# Mutating a nanobody against a Lactobacillaceae CRM domain-containing protein

The target was a CRM domain-containing protein from Lactobacillaceae.

Target sequence: MIIKGKKNSFLRGKAQTIKPLIQIGHEGLSDNLLDQIELQVNKNELIKISLLQNTMVDANGLIDALTEFDDQIVPVQTIGSKVVIYKKAPKIKNRKISLELEKI

Starting nanobody, numbered sequentially: EVQLVESGGGVVQPGGSLRLSCAASGFLINVFRTAWYRQAAGIERELIASISLDGTTNYVDSVKGRFTISRDNSENTMYLQMNSLRAEDTGLYYCARLNHKTGEAQYWGQGTLVTVSS

Structure prediction before any mutation:
């Protein structure tokens, strides 16, 4: 799934004001951490993940794992050690950013 | 561009040891589940050991206590230490990258031959 143009710019703008919800450090990725990422992105639609300096996981590796894990996850932006992902929430009550995105 | 290359196979006597290597390229080995399979003549490939993203390992009963799967993330390489080898361990050994959802192998190496003969 790919989001291009004005929609991607909108998501990047929203991402400037969000704080990292998940940090990946020395222990790297795990099934539990992937489950936590899925839970957060299903609820918030747009989340920021921080790669700490002591991790063996780089941004491209994280994106590869996440998009293989859930093909509805869209990489939005990578800046420094931060990775931003988007997913349309499966539950209608959690759809806020996705509803704004549809108007663009 | 995903590649897996096995090495370390050979001929050993029963009770001997071998260490197999699986060099990965095109992906980080510590962000996918990976595994060793073996194939004896005339039968299908059998999963024998796996290692998860966080390093959790699983083994089939026939190799528990004798084989150890491990990896070196800095070398992007997975290993299989095989001890107390038996004649029934003879076969082609493959490394594979597994699909997160199905657990099925998506990418395979070429295989490395292990022969255990008295």
């Amino acid at each position: 799934m790919i989001i291009k143009g004005k929609k991607n710019s909108f998501l990047r703008g929203k991402a400037q004001t969000i704080k990292p919800l998940i940090q990946i450090g020395h222990e790297g990725l795990s099934d539990n951490l992937l489950d936590q990422i899925e839970l957060q992105v299903n609820k918030n639609e747009l989340i920021k993940i921080s790669l700490l300096q002591n991790t063996m996981v780089d941004a491209n590796g994280l994106i590869d794992a996440l998009t293989e894990f859930d093909d509805q996850i869209v990489p939005v932006q990578t800046i420094g050690s931060k990775v931003v992902i988007y997913k349309k929430a499966p539950k209608i009550k959690n759809r806020k950013i996705s509803l704004e995105l549809e108007k663009i | 561009e995903v590649q897996l290359v096995e090495s370390g196979g050979g001929v050993v006597q029963p009770g001997g040891s071998l260490r197999l290597s699986c060099a990965a390229s095109g992906f980080l080995i510590n962000v996918f589940r990976t595994a060793w399979y073996r194939q004896a003549a005339g039968i299908e490939r059998e999963l024998i050991a796996s290692i998860s993203l966080d390093g959790t390992t699983n083994y089939v009963d026939s190799v528990k206590g004798r084989f150890t799967i491990s990896r070196d993330n800095s070398e992007n390489t997975m290993y299989l230490q095989m001890n107390s080898l038996r004649a029934e361990d003879t076969g082609l050994y493959y490394c594979a990258r597994l699909n997160h959802k199905t657990g099925e192998a998506q990418y395979w190496g070429q295989g490395t031959l292990v022969t255990v003969s008295s």

All structures and outcomes here were computed, and none was measured.

## p.Ile29Phe and p.Asp54Gly

In the binder, Ile29 (CDR1) had no lasting target contact, while Asp54 (CDR2) rested against target Ser30. With both mutations applied, binding was predicted to weaken, so the starting sequence remained the working design.

Phe29 found no partner, and Gly54 only grazed target Leu29 and Ser30. Nearby contacts came and went, with binder Leu53 trading target Leu34 for Asp31, so the loops may have settled less favorably.

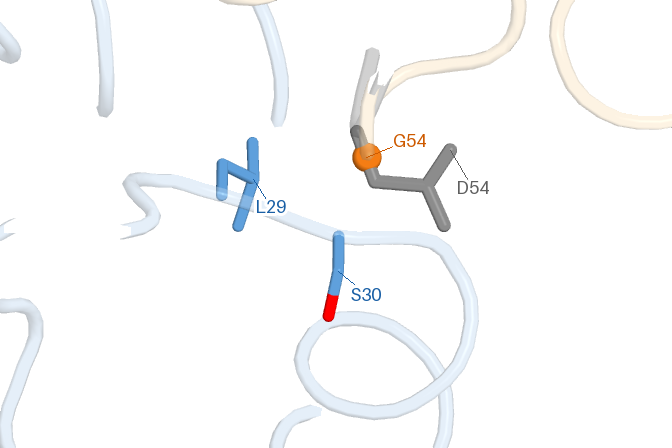
Binder p.Asp54Gly beside target Leu29 and Ser30, with the old residue gray, the new orange and the target blue. These views use one predicted model apiece and draw its polar contacts as dashes; the discussion ignores those that don't recur across predictions.

## p.Phe32Gln and p.Leu53Tyr

Binder Phe32 lay on the target's helical Asp64, Ala65 and Glu68, and binder Leu53 against target Leu29, Ser30 and Leu34. The computed verdict was much weaker binding, and the pair was dropped.

The variant could not be placed reliably. Glutamine may have lacked the ring's broad packing surface, or tyrosine may have been too bulky.

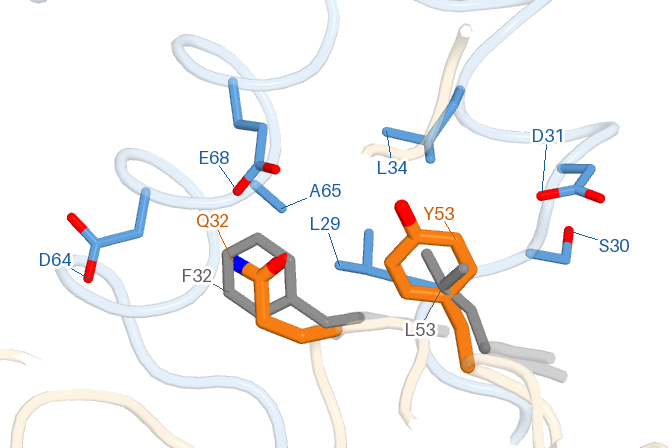
Binder p.Leu53Tyr and p.Phe32Gln with target Leu29, Leu34, Ala65 and Glu68.

## p.Arg33His and p.His100Leu

Binder Arg33 had no stable partner. His100, in CDR3, touched target Phe69 and made a backbone hydrogen bond to target Glu68. With these mutations, the target was expected to be held more tightly, and this became the working design.

His33 hydrogen-bonded to target Asp31. Leu100 kept the backbone bond and nestled against target Leu34, Ala65 and Phe69, a nonpolar patch that plausibly suited leucine. Target Glu68 also gained a salt bridge from binder Arg97 while losing a hydrogen bond from binder Asn99. Either mutation could have driven the gain.

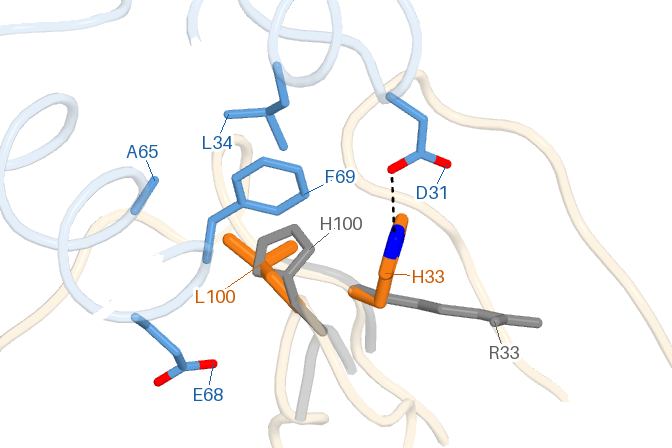
Binder p.His100Leu and p.Arg33His with target Asp31, Leu34, Ala65, Glu68 and Phe69.

## p.Val31Thr and p.Leu53Lys

Binder Val31 sat among target Leu29, Val57, Gly61 and Ala65, and binder Leu53 still met target Leu29, Ser30 and Leu34. When both were replaced, predicted binding fell sharply, and neither mutation was kept.

No dependable binding geometry emerged. Burying a hydroxyl or a charge against largely nonpolar surface was probably costly.

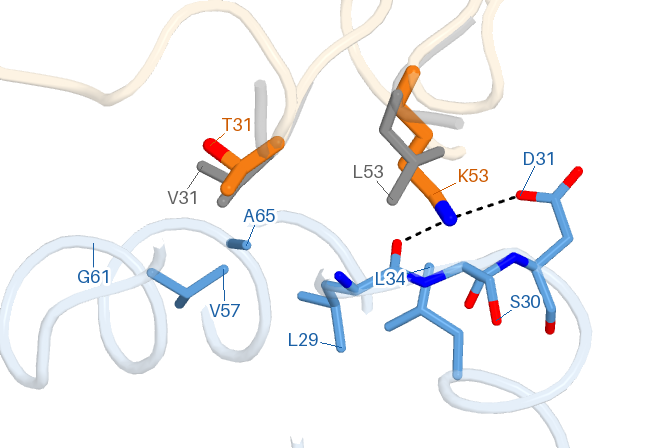
Binder p.Leu53Lys and p.Val31Thr with target Leu29, Leu34, Val57 and Ala65.

## p.Ile29Phe

Binder Ile29, still without a steady target contact, was now mutated alone. The prediction was weaker binding, so isoleucine stayed.

Phe29 did not engage the target either, leaving the loss unexplained by contacts. The larger ring might have disturbed the shape of CDR1.

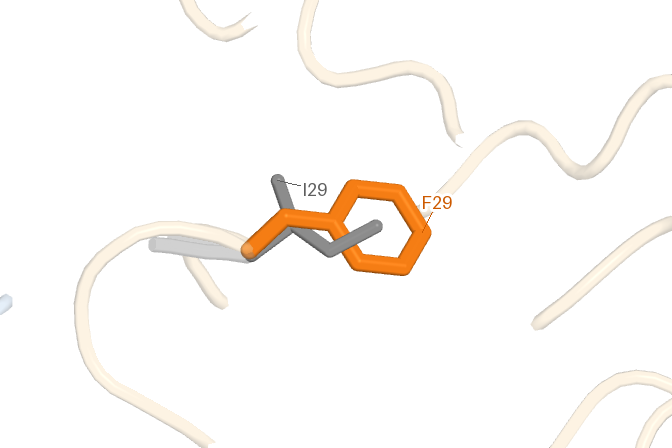
Binder p.Ile29Phe, with no target residue near enough to draw.

## p.Leu53Trp and p.Leu98His

Binder Leu53 covered target Leu29, Ser30 and Leu34, whereas Leu98 in CDR3 only brushed target Glu68. This variant was expected to hold the target far more weakly and was set aside.

Its placement was uncertain. Oversized tryptophan would fit the earlier tyrosine result, although His98 could have contributed.

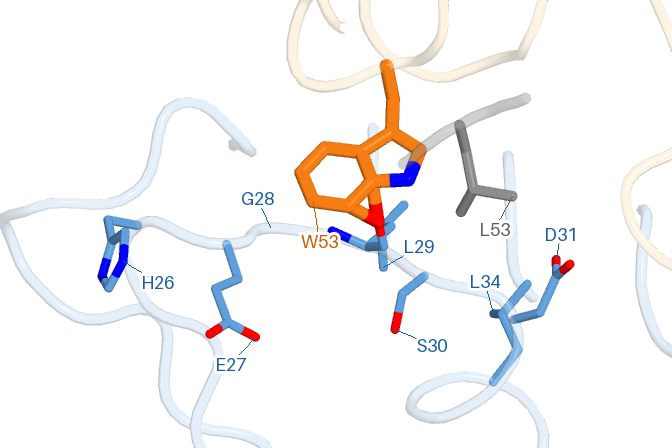
Binder p.Leu53Trp with target His26 through Asp31 and Leu34.

## p.Phe32Ile and p.Gln106Arg

Binder Phe32 leaned on target Asp64, Ala65 and Glu68, the last of which Gln106 in CDR3 scarcely reached. Once both were mutated, modelled binding weakened greatly, and the working design stood.

There was no trustworthy pose to inspect. Isoleucine was still hydrophobic, hinting that the ring's flat shape mattered, though Arg106 was not tested separately.

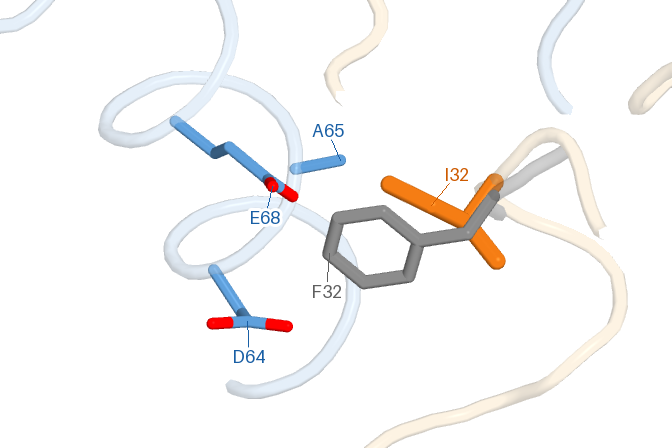
Binder p.Phe32Ile with target Asp64, Ala65 and Glu68.

## p.Val31Gln and p.Lys101Asn

Binder Val31 fitted between target Leu29, Val57, Gly61 and Ala65, while Lys101 in CDR3 skimmed target Glu68 and Phe69. The forecast was a large loss of binding, and both mutations were discarded.

The new contacts could not be assigned. Like threonine, glutamine may have been too polar for valine's niche.

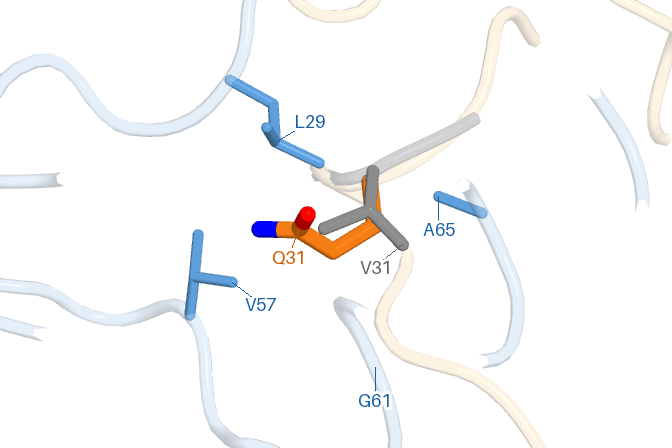
Binder p.Val31Gln, overlaid on the working design's pose, with target Leu29, Val57, Gly61 and Ala65.

## p.Phe32Leu and p.Lys101Tyr

These mutations removed binder Phe32 from target Asp64, Ala65 and Glu68, and binder Lys101 from the fringe of target Glu68 and Phe69. The predicted grip was far looser, so neither carried forward.

Again the pose was unresolved. Every Phe32 replacement had fared badly, suggesting a need for the ring, although each came with a second mutation.

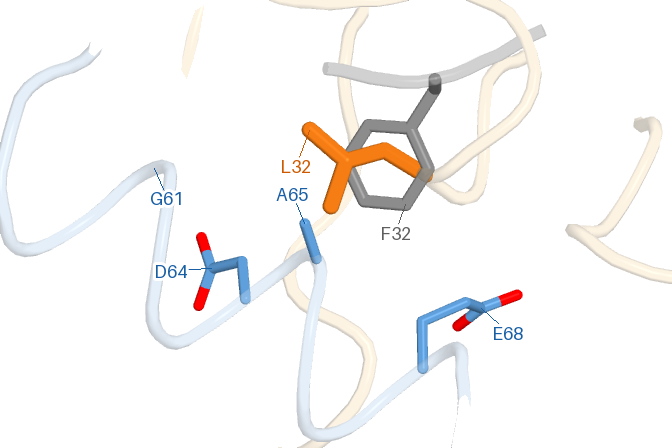
Binder p.Phe32Leu with target Gly61, Asp64, Ala65 and Glu68.

## p.Leu28Asp and p.Asn99Arg

Leu28 in CDR1 touched target Val57 and Gly61, and Asn99 in CDR3 lay against target Glu68. With both changed, binding was predicted to strengthen, and the variant became the working design.

Arg99 took over the salt bridge to target Glu68 from binder Arg97. Binder Lys101 settled onto target Phe69, while binder Asn73 lost touch with target Met56. Asp28 ended up near target Asp58, normally a repulsive pairing. The CDR3 gains may have outweighed that cost, but neither mutation was isolated.

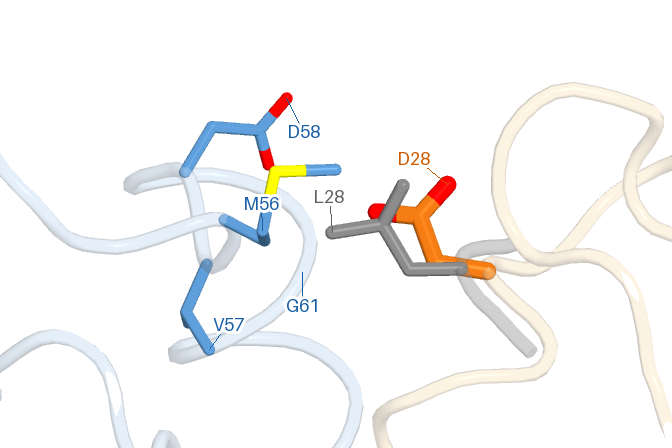
Binder p.Leu28Asp with target Met56, Val57, Asp58 and Gly61.

## p.Leu100His and p.Lys101Phe

Binder Leu100 occupied the patch of target Leu34, Ala65 and Phe69. Binder Lys101 shared Phe69 and by now formed a salt bridge with target Glu38. The calculation pointed to much weaker binding, and the pair was rejected.

No reliable complex was obtained. Phenylalanine could not supply the salt bridge, and histidine probably suited the nonpolar patch less well.

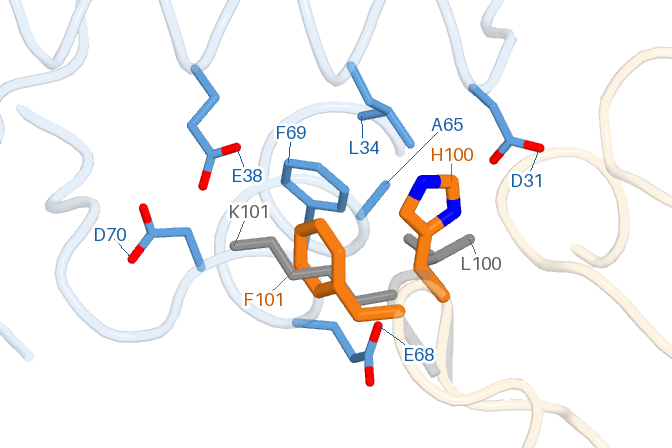
Binder p.Leu100His and p.Lys101Phe, overlaid on the working design's pose, with target Leu34, Glu38, Ala65 and Phe69.

## p.Ser52Lys

Ser52 in CDR2 made no consistent target contact. With lysine there, the target was expected to be held more tightly, and the mutation joined the working design.

Lys52 formed a salt bridge with target Asp31. As the only mutation, it earned the credit, probably because its long, positive side chain reached a carboxylate that serine could not.

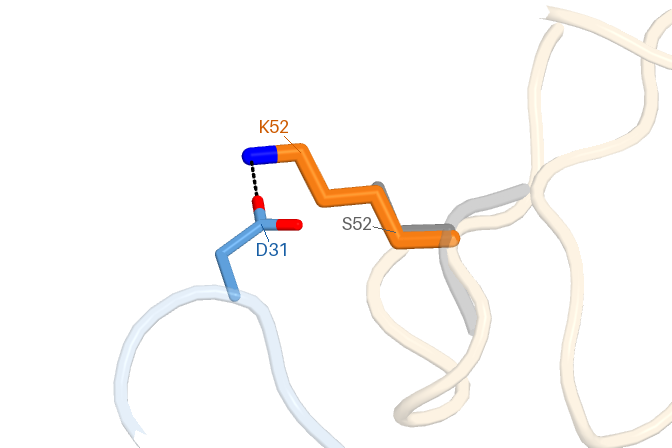
Binder p.Ser52Lys with target Asp31.

## p.Leu100His and p.Gln106Leu

Binder Leu100 contacted target Leu34, Ala65 and Phe69, with a backbone bond to Glu68, which binder Gln106 merely grazed. When both were swapped, computed binding dropped steeply, and the working design was retained.

His100 kept those contacts and even added a hydrogen bond to target Glu68. Leu106 had no steady partner, and binder Asn30 lost its hydrogen bond to the backbone of target Met56. These changes hardly explained so large a drop, though burying polar histidine may have been expensive.

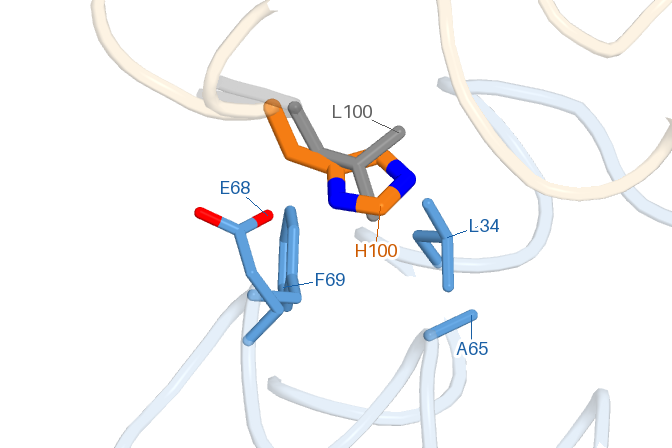
Binder p.Leu100His with target Leu34, Ala65, Glu68 and Phe69.

## p.Asn30Leu and p.Leu53Val

Asn30 in CDR1 bonded to the backbone of target Met56, and binder Leu53 spanned target Leu29, Ser30 and Leu34. The prediction left binding roughly unchanged, and the pair was not adopted.

Leu30 replaced the hydrogen bond with packing against target Met56 and Val57. Val53 kept target Leu29 and Ser30 but lost Leu34. Both mutations may have been mild, or their effects may have cancelled.

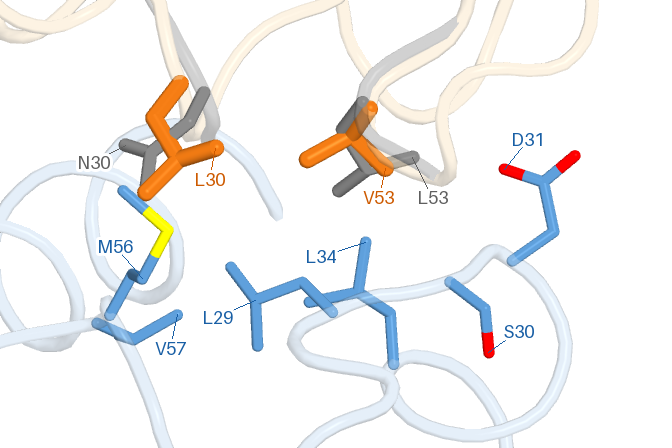
Binder p.Leu53Val and p.Asn30Leu with target Leu29, Ser30, Leu34, Met56 and Val57.

## p.Leu53Thr and p.Asp54Tyr

Binder Leu53 and Asp54 shared target Ser30, with the leucine also reaching target Leu29 and Leu34. The modelled hold on the target was far weaker, so both original residues stayed.

Thr53 hydrogen-bonded to the backbone of target Leu29, and Tyr54 lay against target Glu27. Binder Val31 lost target Leu29, and binder Asn30 lost its bond to target Met56. The new contacts apparently could not repay the lost ones.

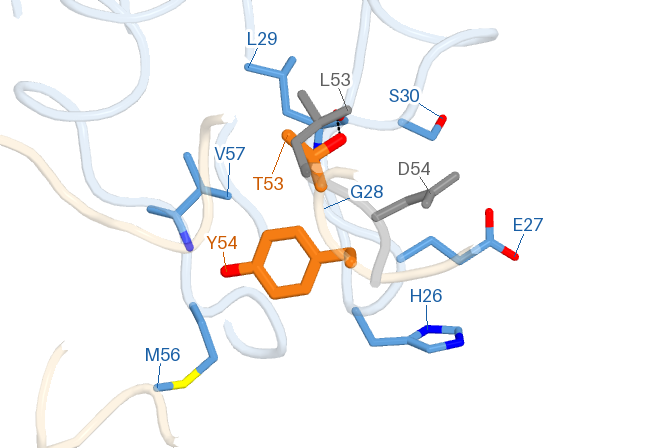
Binder p.Asp54Tyr and p.Leu53Thr with target Glu27, Leu29, Ser30 and Met56.

## p.Arg99His and p.Lys101His

Binder Arg99 and Lys101 formed salt bridges with target Glu68 and Glu38, respectively. With histidine at both positions, binding was predicted to weaken greatly, and the variant was dropped.

His99 bonded to the backbone of target Glu68, binder Gln106 gained a hydrogen bond to the same residue, and His101 stayed against target Phe69. Both salt bridges vanished, suggesting that short, mostly neutral histidine lacked the necessary reach and charge.

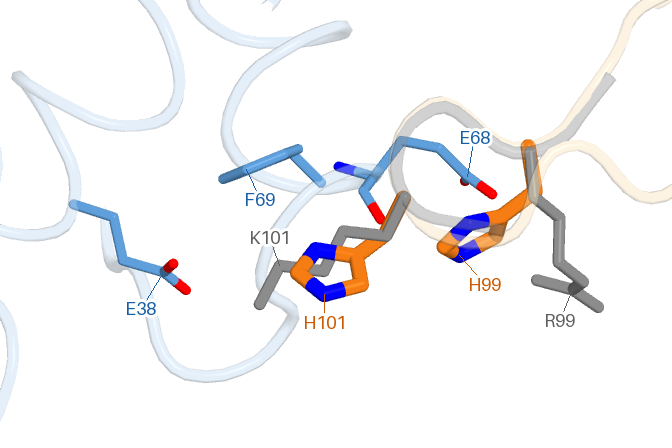
Binder p.Lys101His and p.Arg99His with target Glu38, Glu68 and Phe69.

## The resulting design and what the predictions favored

The best design carried p.Leu28Asp, p.Arg33His, p.Ser52Lys, p.Asn99Arg and p.His100Leu. It had a confidently modelled interface and was predicted to bind far better than the starting nanobody.

Final sequence: EVQLVESGGGVVQPGGSLRLSCAASGFDINVFHTAWYRQAAGIERELIASIKLDGTTNYVDSVKGRFTISRDNSENTMYLQMNSLRAEDTGLYYCARLRLKTGEAQYWGQGTLVTVSS

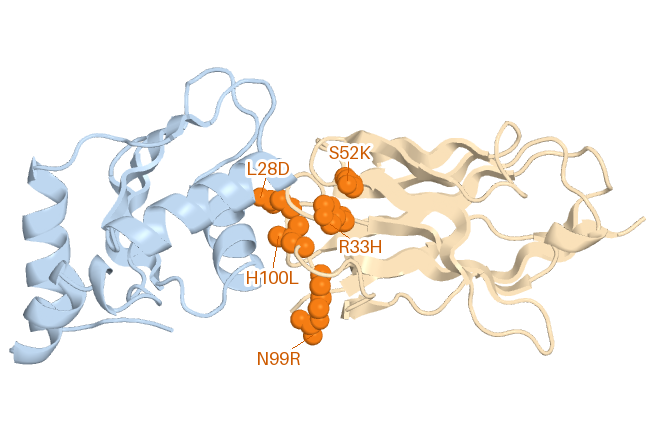
The final complex, with the target pale blue, the binder pale orange and the mutated side chains as orange spheres.

The predictions favored a closely fitted nonpolar center on the binder: small Val31 between target Leu29 and Val57, aromatic Phe32 on the helix around target Ala65, a modest aliphatic residue at 53, and Leu100 against target Leu34 and Phe69. Around it, they favored long, positive side chains, with binder Lys52, Arg99 and Lys101 meeting target Asp31, Glu68 and Glu38, respectively. Binder His33 and Asn30 added hydrogen bonds, although Asn30 appeared replaceable, and Asp28 may simply have been a passenger.

They disfavored polar residues at binder positions 31 and 100, polar or aromatic ones at 53, phenylalanine at 29, and losing the Phe32 ring or the positive charges at 99 and 101. Only p.Ile29Phe and p.Ser52Lys were tested alone, so the other preferences were inferred from paired mutations.